# Side-chain replacements in a nanobody against an HPt domain-containing protein

The target was an HPt domain-containing protein from Pseudoalteromonadaceae, and the binder was a nanobody (VHH).

Target sequence: MIDNTVFSQLEQDVGPELAKKLLQVYVTESKKVIDNLIDPTKQQEIEINAHSLKSSSLSYGALELGKLCGQIEVKANERQFDSQLSNLISQAEHQSITTFKHAERLINGS

Starting binder: QWQLVESGGGLVQAGGSLRLSCTASGFPVSTTAVGWYRQTAGNEREWVAWILGSGTILYADSVKGRFTISRDNAKNTVYLQMNSLKPEDTAVYYCAALIPNRPRPRLEAYWGQGTPVTVSS

The predicted pose of the binder on its target:
């Protein structure tokens, strides 16, 4: 879910048209980062990808996804590539589906 | 602490070109969304062009094909190359940046003082 307070402040700061375009770029780029996180051949990139998605998610009000990415980042930084990390990545993928659908509704003006 | 200083505005004939510069202090343009707005007399400001931290570039429809945004990370500067200028492009041009707020992790907009551009017919 995209936090309404965060997104409304962005709309006030940059105008609604640009805010929607920025949110669209966030969705497009974040889908790629999710693809990288779930890719079993990219385990060594988990920390960098989780950090990037945490930062962008918090900036656009995707607070739940940002929190999951923060937990993923910590485990990857500690080199704990275990079943708990795999579960967190699965949760982040599932949360992203809901979050990106909400963002797309905001982008389309509904 | 953050500063944005615009330069390069002036008077130019229709069909001409101008390059605006925005030099940033306190944050790196290489990882920060930086862009341009313009404001005409009696109107709301409108966004013109943005370059995001990722390098993704956005243009308003009214300037696509005529304006180019770029950055020089070594000089910490963002440029707006304006070609094929029209009298409708007459405005005060403002540089802006979206900087993450800590402790509240949302983007906040910061603005320069503006540089006036006049395009004569």

Numbering runs sequentially along each chain and follows no antibody scheme.

The site was a helical surface where the target's nonpolar V14, L18, L22 and V25 lay among the charged D13, E17, K21 and E29. From the binder's framework, Y37 hydrogen-bonded to the backbone of target V14, and W47 to target E17. In CDR2, W50 and L52 covered target L18, L22 and V25, while S54 and T56 hydrogen-bonded to target E29. In CDR3, L98 met target V14, and residues 105 to 107 rested against target Q9, L58, S59 and Y60.

All structures and changes in binding were predicted by computation, and none was checked by measurement. Each candidate was made from, and compared with, the best design so far, called the parent.

## A109L

With A109L applied in CDR3, binding was predicted to strengthen. Alanine had only grazed target D13, whereas leucine lay against both D13 and V14. The longer nonpolar side chain probably buried surface that a methyl group could not reach. This candidate became the parent.

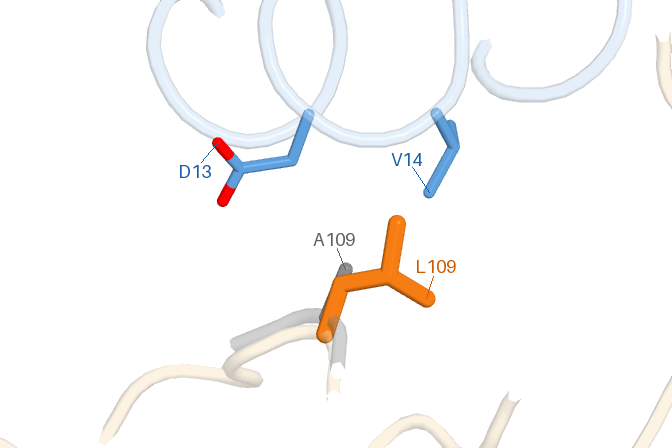
A109L beside target D13 and V14, with the old side chain gray, the new one orange and target residues blue. Dashes in these pictures mark polar contacts in a single prediction; the description keeps to bonds found in a majority of the models.

## L52F

Carrying L52F in CDR2, the modelled complex appeared far less stable than the parent's. Phenylalanine covered target L22 and V25, as leucine had. Some packing was added elsewhere, but binder Y37 and W47 lost their hydrogen bonds to target V14 and E17. The bulkier ring may have kept the binder from seating properly, and L52 stayed.

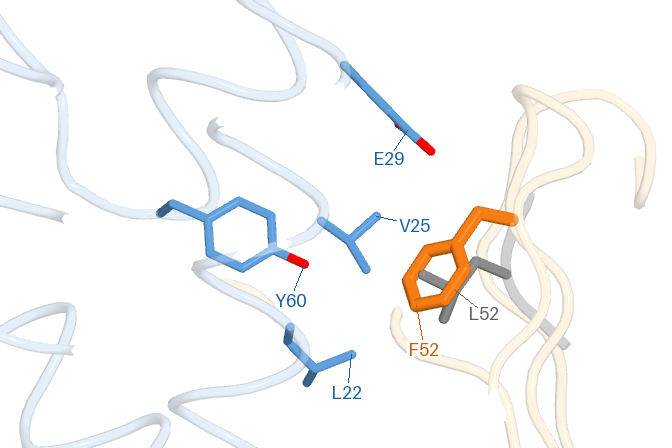
L52F with target L22, V25, E29 and Y60.

## L109D

As a result of L109D, predicted affinity fell sharply. Leucine's packing against target D13 and V14 vanished, and aspartate found no lasting partner. The binder shifted, bringing its Y37 against target V14 but parting its L98 from that residue and its W47 from target E17. A carboxylate was probably ill suited to a spot between an acid and a nonpolar side chain. The parent kept L109.

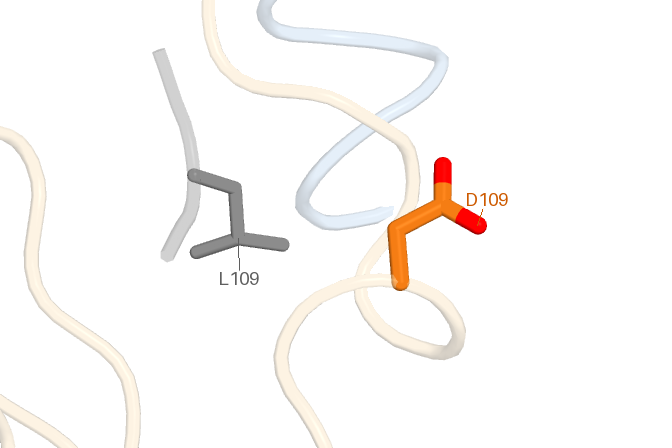
L109D, with the old binder laid onto the new pose and no target residue near enough to draw.

## L107I

For binding to the target, L107I in CDR3 was predicted to be harmful. The parent's leucine rested on target S59. Isoleucine kept that contact and reached target L10, while binder P105 gained target L63. Isoleucine branches closer to the backbone, which can constrain a loop, but the contacts did not explain the decline. L107 was retained.

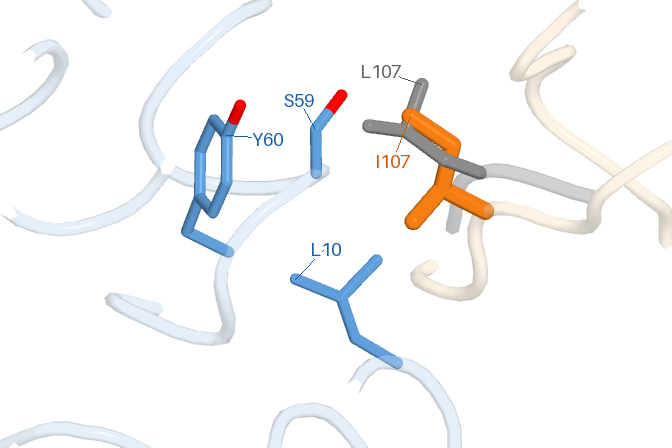
L107I with target L10, S59 and Y60.

## L98W

The binder with L98W in CDR3 was a much weaker predicted hit than the parent. Leucine had touched target V14, and tryptophan extended to L10 and L22 as well. Although other contacts also formed, binder W47 and S54 lost their hydrogen bonds to target E17 and E29, and binder L52 left target V25. The large ring seemed to win its contacts at the expense of the surrounding interface, and it was not kept.

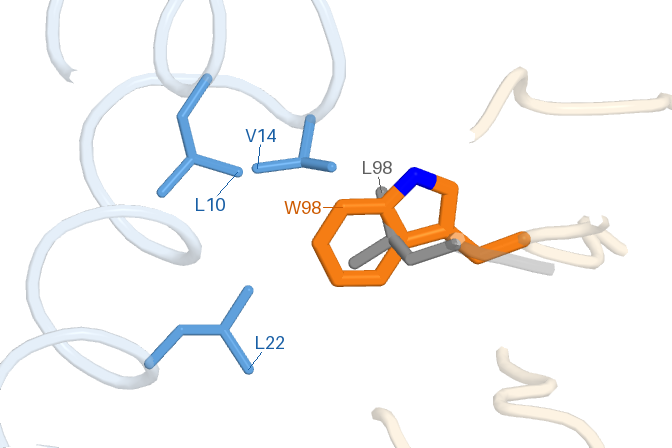
L98W with target L10, V14 and L22.

## L109K

When L109K was applied, binding was expected to weaken greatly. Lysine still lay against target D13 and hydrogen-bonded to its backbone, but it lost leucine's contact with target V14 and formed no salt bridge. Partly burying a charge costs favorable interactions with water, and the nearby acid apparently did not repay that cost. Leucine remained.

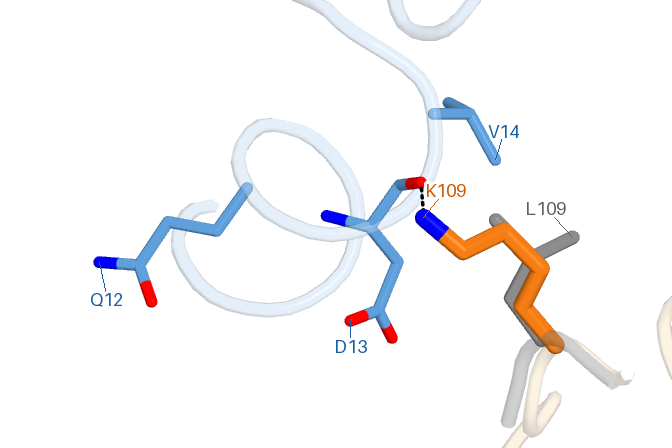
L109K with target Q12, D13 and V14.

## S54G

With S54G in CDR2, the computed complex looked less stable than the parent's. Serine had hydrogen-bonded to target E29, while glycine made no persistent contact. A hydroxyl is a good donor to a carboxylate, and its removal was the simplest explanation, though glycine's flexibility may have contributed. S54 stayed.

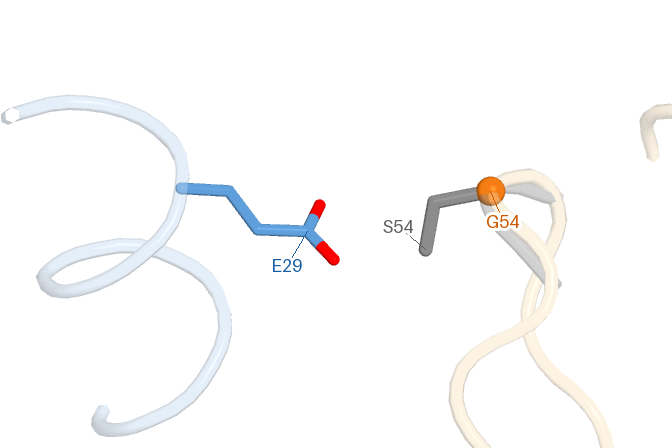
S54G with target E29.

## R106H

After R106H in CDR3, predicted affinity held about level. In the parent, arginine only brushed target V6, Q9 and S59, and histidine was similarly loose against target V6 and L58. Neither side chain appeared to add much to the interface, and the parent went forward unchanged.

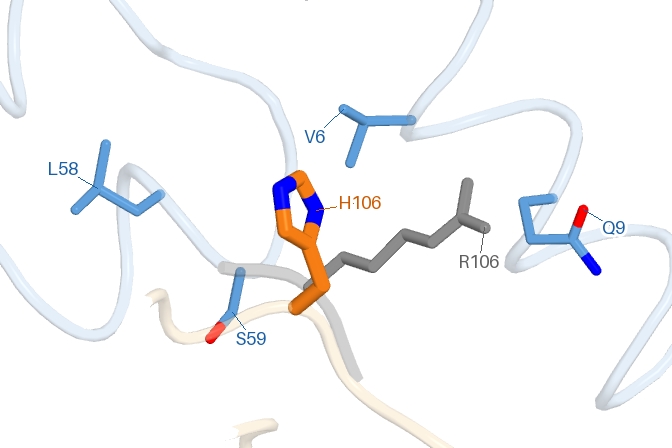
R106H with target V6, Q9, L58 and S59.

## S54D

For modelled binding, S54D was very harmful. Aspartate touched target V25, but it replaced serine's hydrogen bond to target E29 with a negative charge close to that acid. Binder R106 gained target V6, while binder Y37 and W47 lost their hydrogen bonds. Repulsion probably explained why this was more damaging than simply removing the side chain. The candidate was set aside.

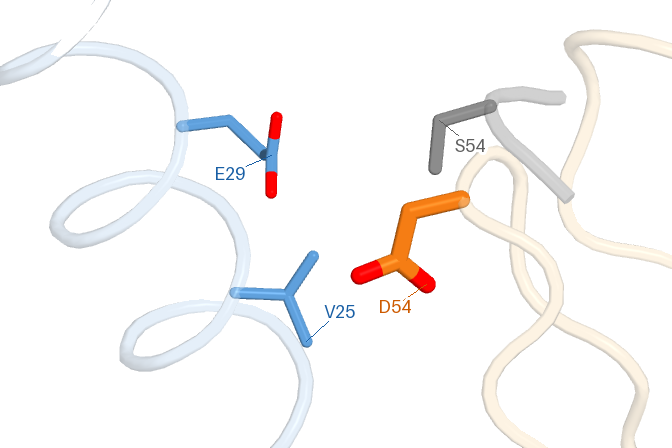
S54D with target V25 and E29.

## L109I

The binder with L109I was predicted to be a hit comparable to the parent. Isoleucine stayed against target D13, though without leucine's contact with V14. Set beside the aspartate and lysine results, this suggested that a sizeable nonpolar side chain mattered more here than its exact shape. Leucine was carried forward.

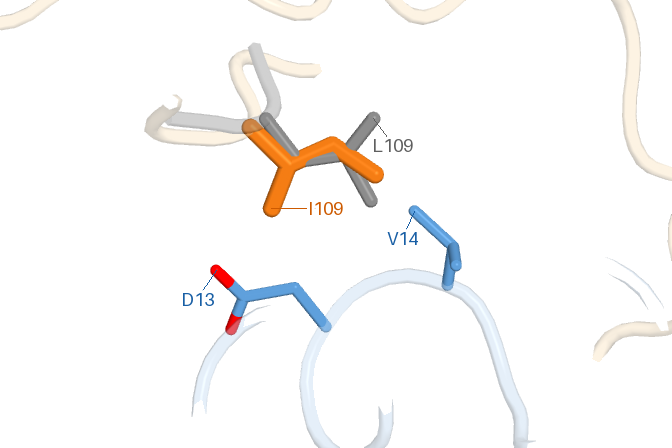
L109I with target D13 and V14.

## L98V

Once L98V was applied, the hold on the target was predicted to weaken severely. Leucine had rested on target V14, but the valine candidate could not be placed reliably, so its contacts could not be read. Valine is shorter and branches earlier. Together with the tryptophan result, this suggested a space fitted closely to leucine, which stayed.

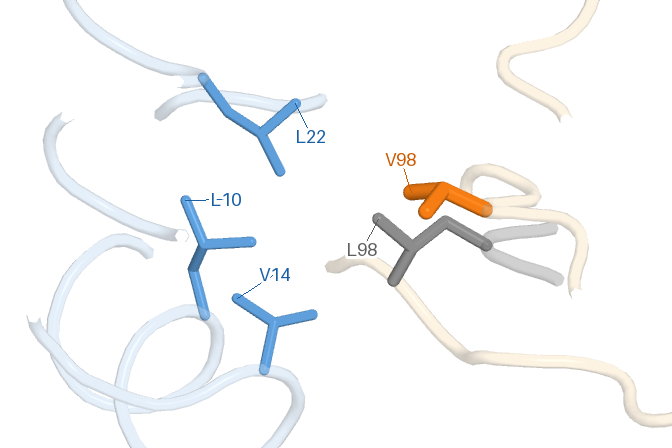
L98V with target L10, V14 and L22.

## S54H

Carrying S54H, the predicted complex appeared less stable than the parent's. Histidine lay against target E29 without reproducing serine's hydrogen bond, and binder T56 lost its own bond to that glutamate. The ring may have crowded a spot better served by small hydroxyl groups. Serine was kept.

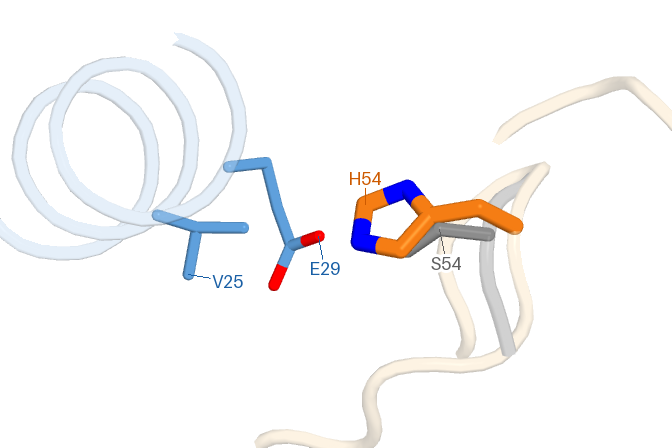
S54H with target V25 and E29.

## P103Y

As a result of P103Y in CDR3, computed affinity increased. Neither proline nor tyrosine made lasting contact with the target, so direct contacts did not explain the gain. Nearby, binder P105 came to rest on target L63. Proline restricts the backbone, and replacing it may have let the loop settle differently. This candidate, carrying A109L and P103Y, became the parent.

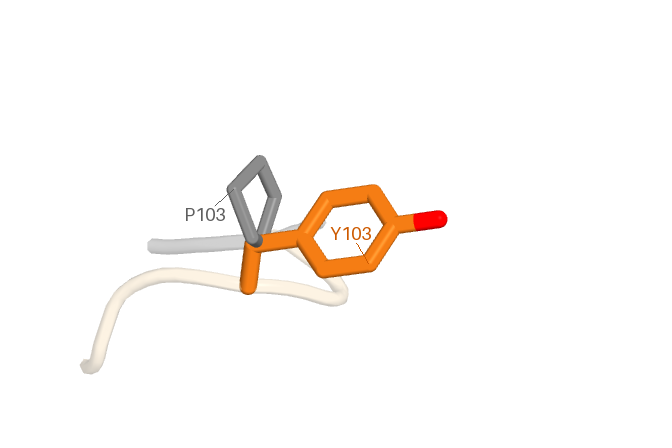
P103Y, with no target residue near enough to draw.

## L58Y

For target binding, L58Y in the binder's CDR2 was predicted to be highly detrimental. Leucine had skimmed target L18, K21, L22 and V25, whereas tyrosine pressed against K21. Binder L98 gained target L10, but the framework hydrogen bonds to target V14 and E17 disappeared. As with L52F, added aromatic bulk may have disturbed the binder's seating. The parent was unchanged.

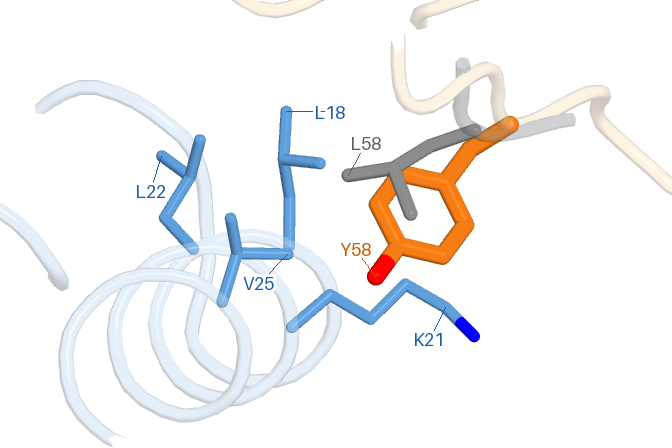
Binder L58Y with target L18, K21, L22 and V25.

## L98W in the presence of Y103

The binder with L98W, now alongside Y103, was a far weaker predicted hit than its parent. Tryptophan again reached beyond target V14 to L10 and L22, and this time the pose moved. New contacts included a salt bridge from binder D61 to target K21, yet binder W47, L52 and S54 lost the same interactions as before. The altered loop evidently made no room for the ring, and L98 remained.

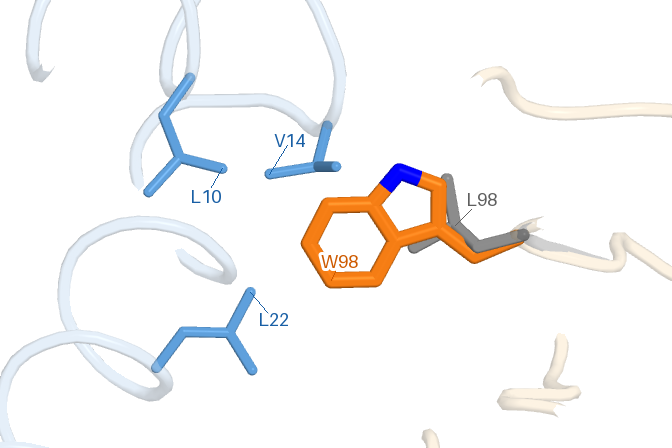
L98W with target L10, V14 and L22, the old binder laid onto the new pose.

## L58K

When L58K was applied to the binder, binding was expected to weaken drastically. Leucine had lightly touched target L18, K21, L22 and V25, but no dependable arrangement of the complex emerged with lysine. A positive charge beside target K21 and a nonpolar patch was a plausible cause, though there were no contacts to confirm it. The binder kept its leucine.

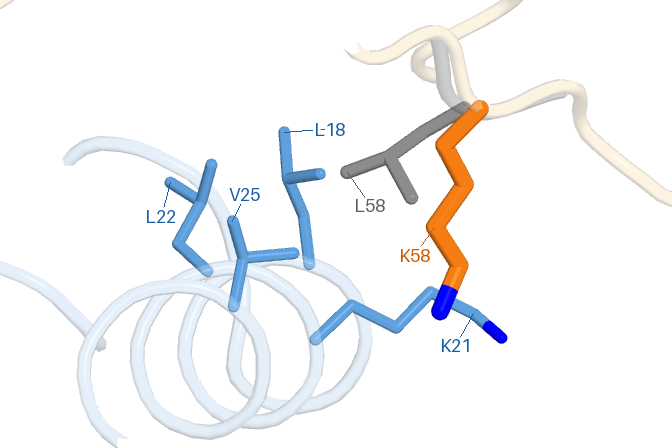
Binder L58K laid onto the parent's pose, with target L18, K21, L22 and V25.

## R106G

Carrying R106G, the modelled complex appeared more stable than the parent's. Arginine had only grazed target V6, L58 and S59, whereas glycine's backbone hydrogen-bonded to the backbone of target L58. Binder P105 gave up its packing on that residue, and binder L98 gained target L10. Glycine can adopt backbone angles that are difficult for arginine or histidine, which may have allowed the new bond. The replacement was kept.

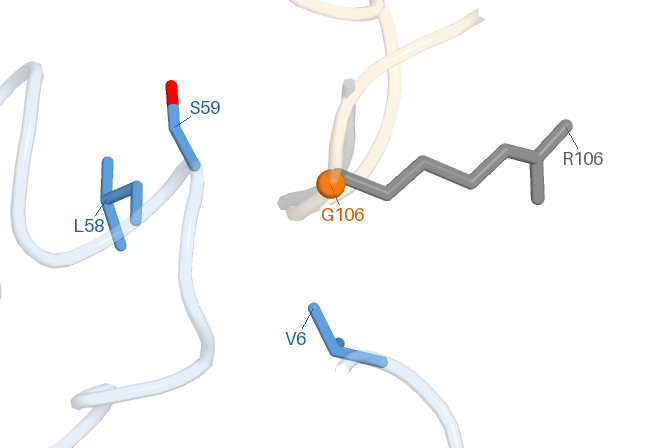
R106G with target V6, L58 and S59.

## The resulting design

The best design combined A109L, P103Y and R106G, all in CDR3. It was predicted to bind far better than the starting binder, and its interface was modelled with confidence.

Final binder: QWQLVESGGGLVQAGGSLRLSCTASGFPVSTTAVGWYRQTAGNEREWVAWILGSGTILYADSVKGRFTISRDNAKNTVYLQMNSLKPEDTAVYYCAALIPNRYRPGLELYWGQGTPVTVSS

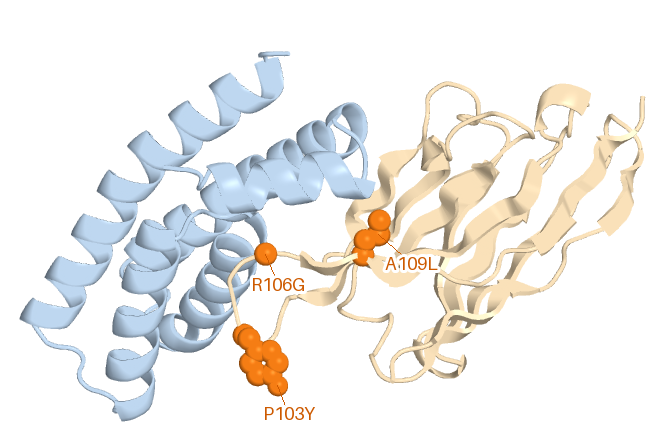
The whole final complex, with the target pale blue, the binder pale orange and the side chains that differ from the start as orange spheres.

## What this target wants from a binder

The predictions favored medium-sized aliphatic side chains over the target's nonpolar surface. Binder position 109 suited leucine or isoleucine beside target D13 and V14. Leucine was also preferred to the alternatives tried at binder 98, against target L10 and V14; at 52, against target L22 and V25; at 107, against target S59 and Y60; and at binder 58, despite its light contacts.

Around this packing, the favored designs kept hydrogen bonds from the small hydroxyl side chains of binder S54 and T56 to target E29, and from binder Y37 and W47 to the target's V14 backbone and E17. Binder W50 covered target L18. Of these binder residues only S54 was varied, but every candidate seen to lose the W47 bond was predicted to bind far worse. Within CDR3, the models preferred glycine at 106, with its backbone bond to target L58, and tyrosine over proline at 103, perhaps for loop shape.

The predictions argued against charge at binder 109, lysine at binder 58, an acid facing target E29, a shortened side chain at binder 98, and the bulky aromatics tried at binder 52, 58 and 98. They favored added contact that left the established hydrogen bonds intact.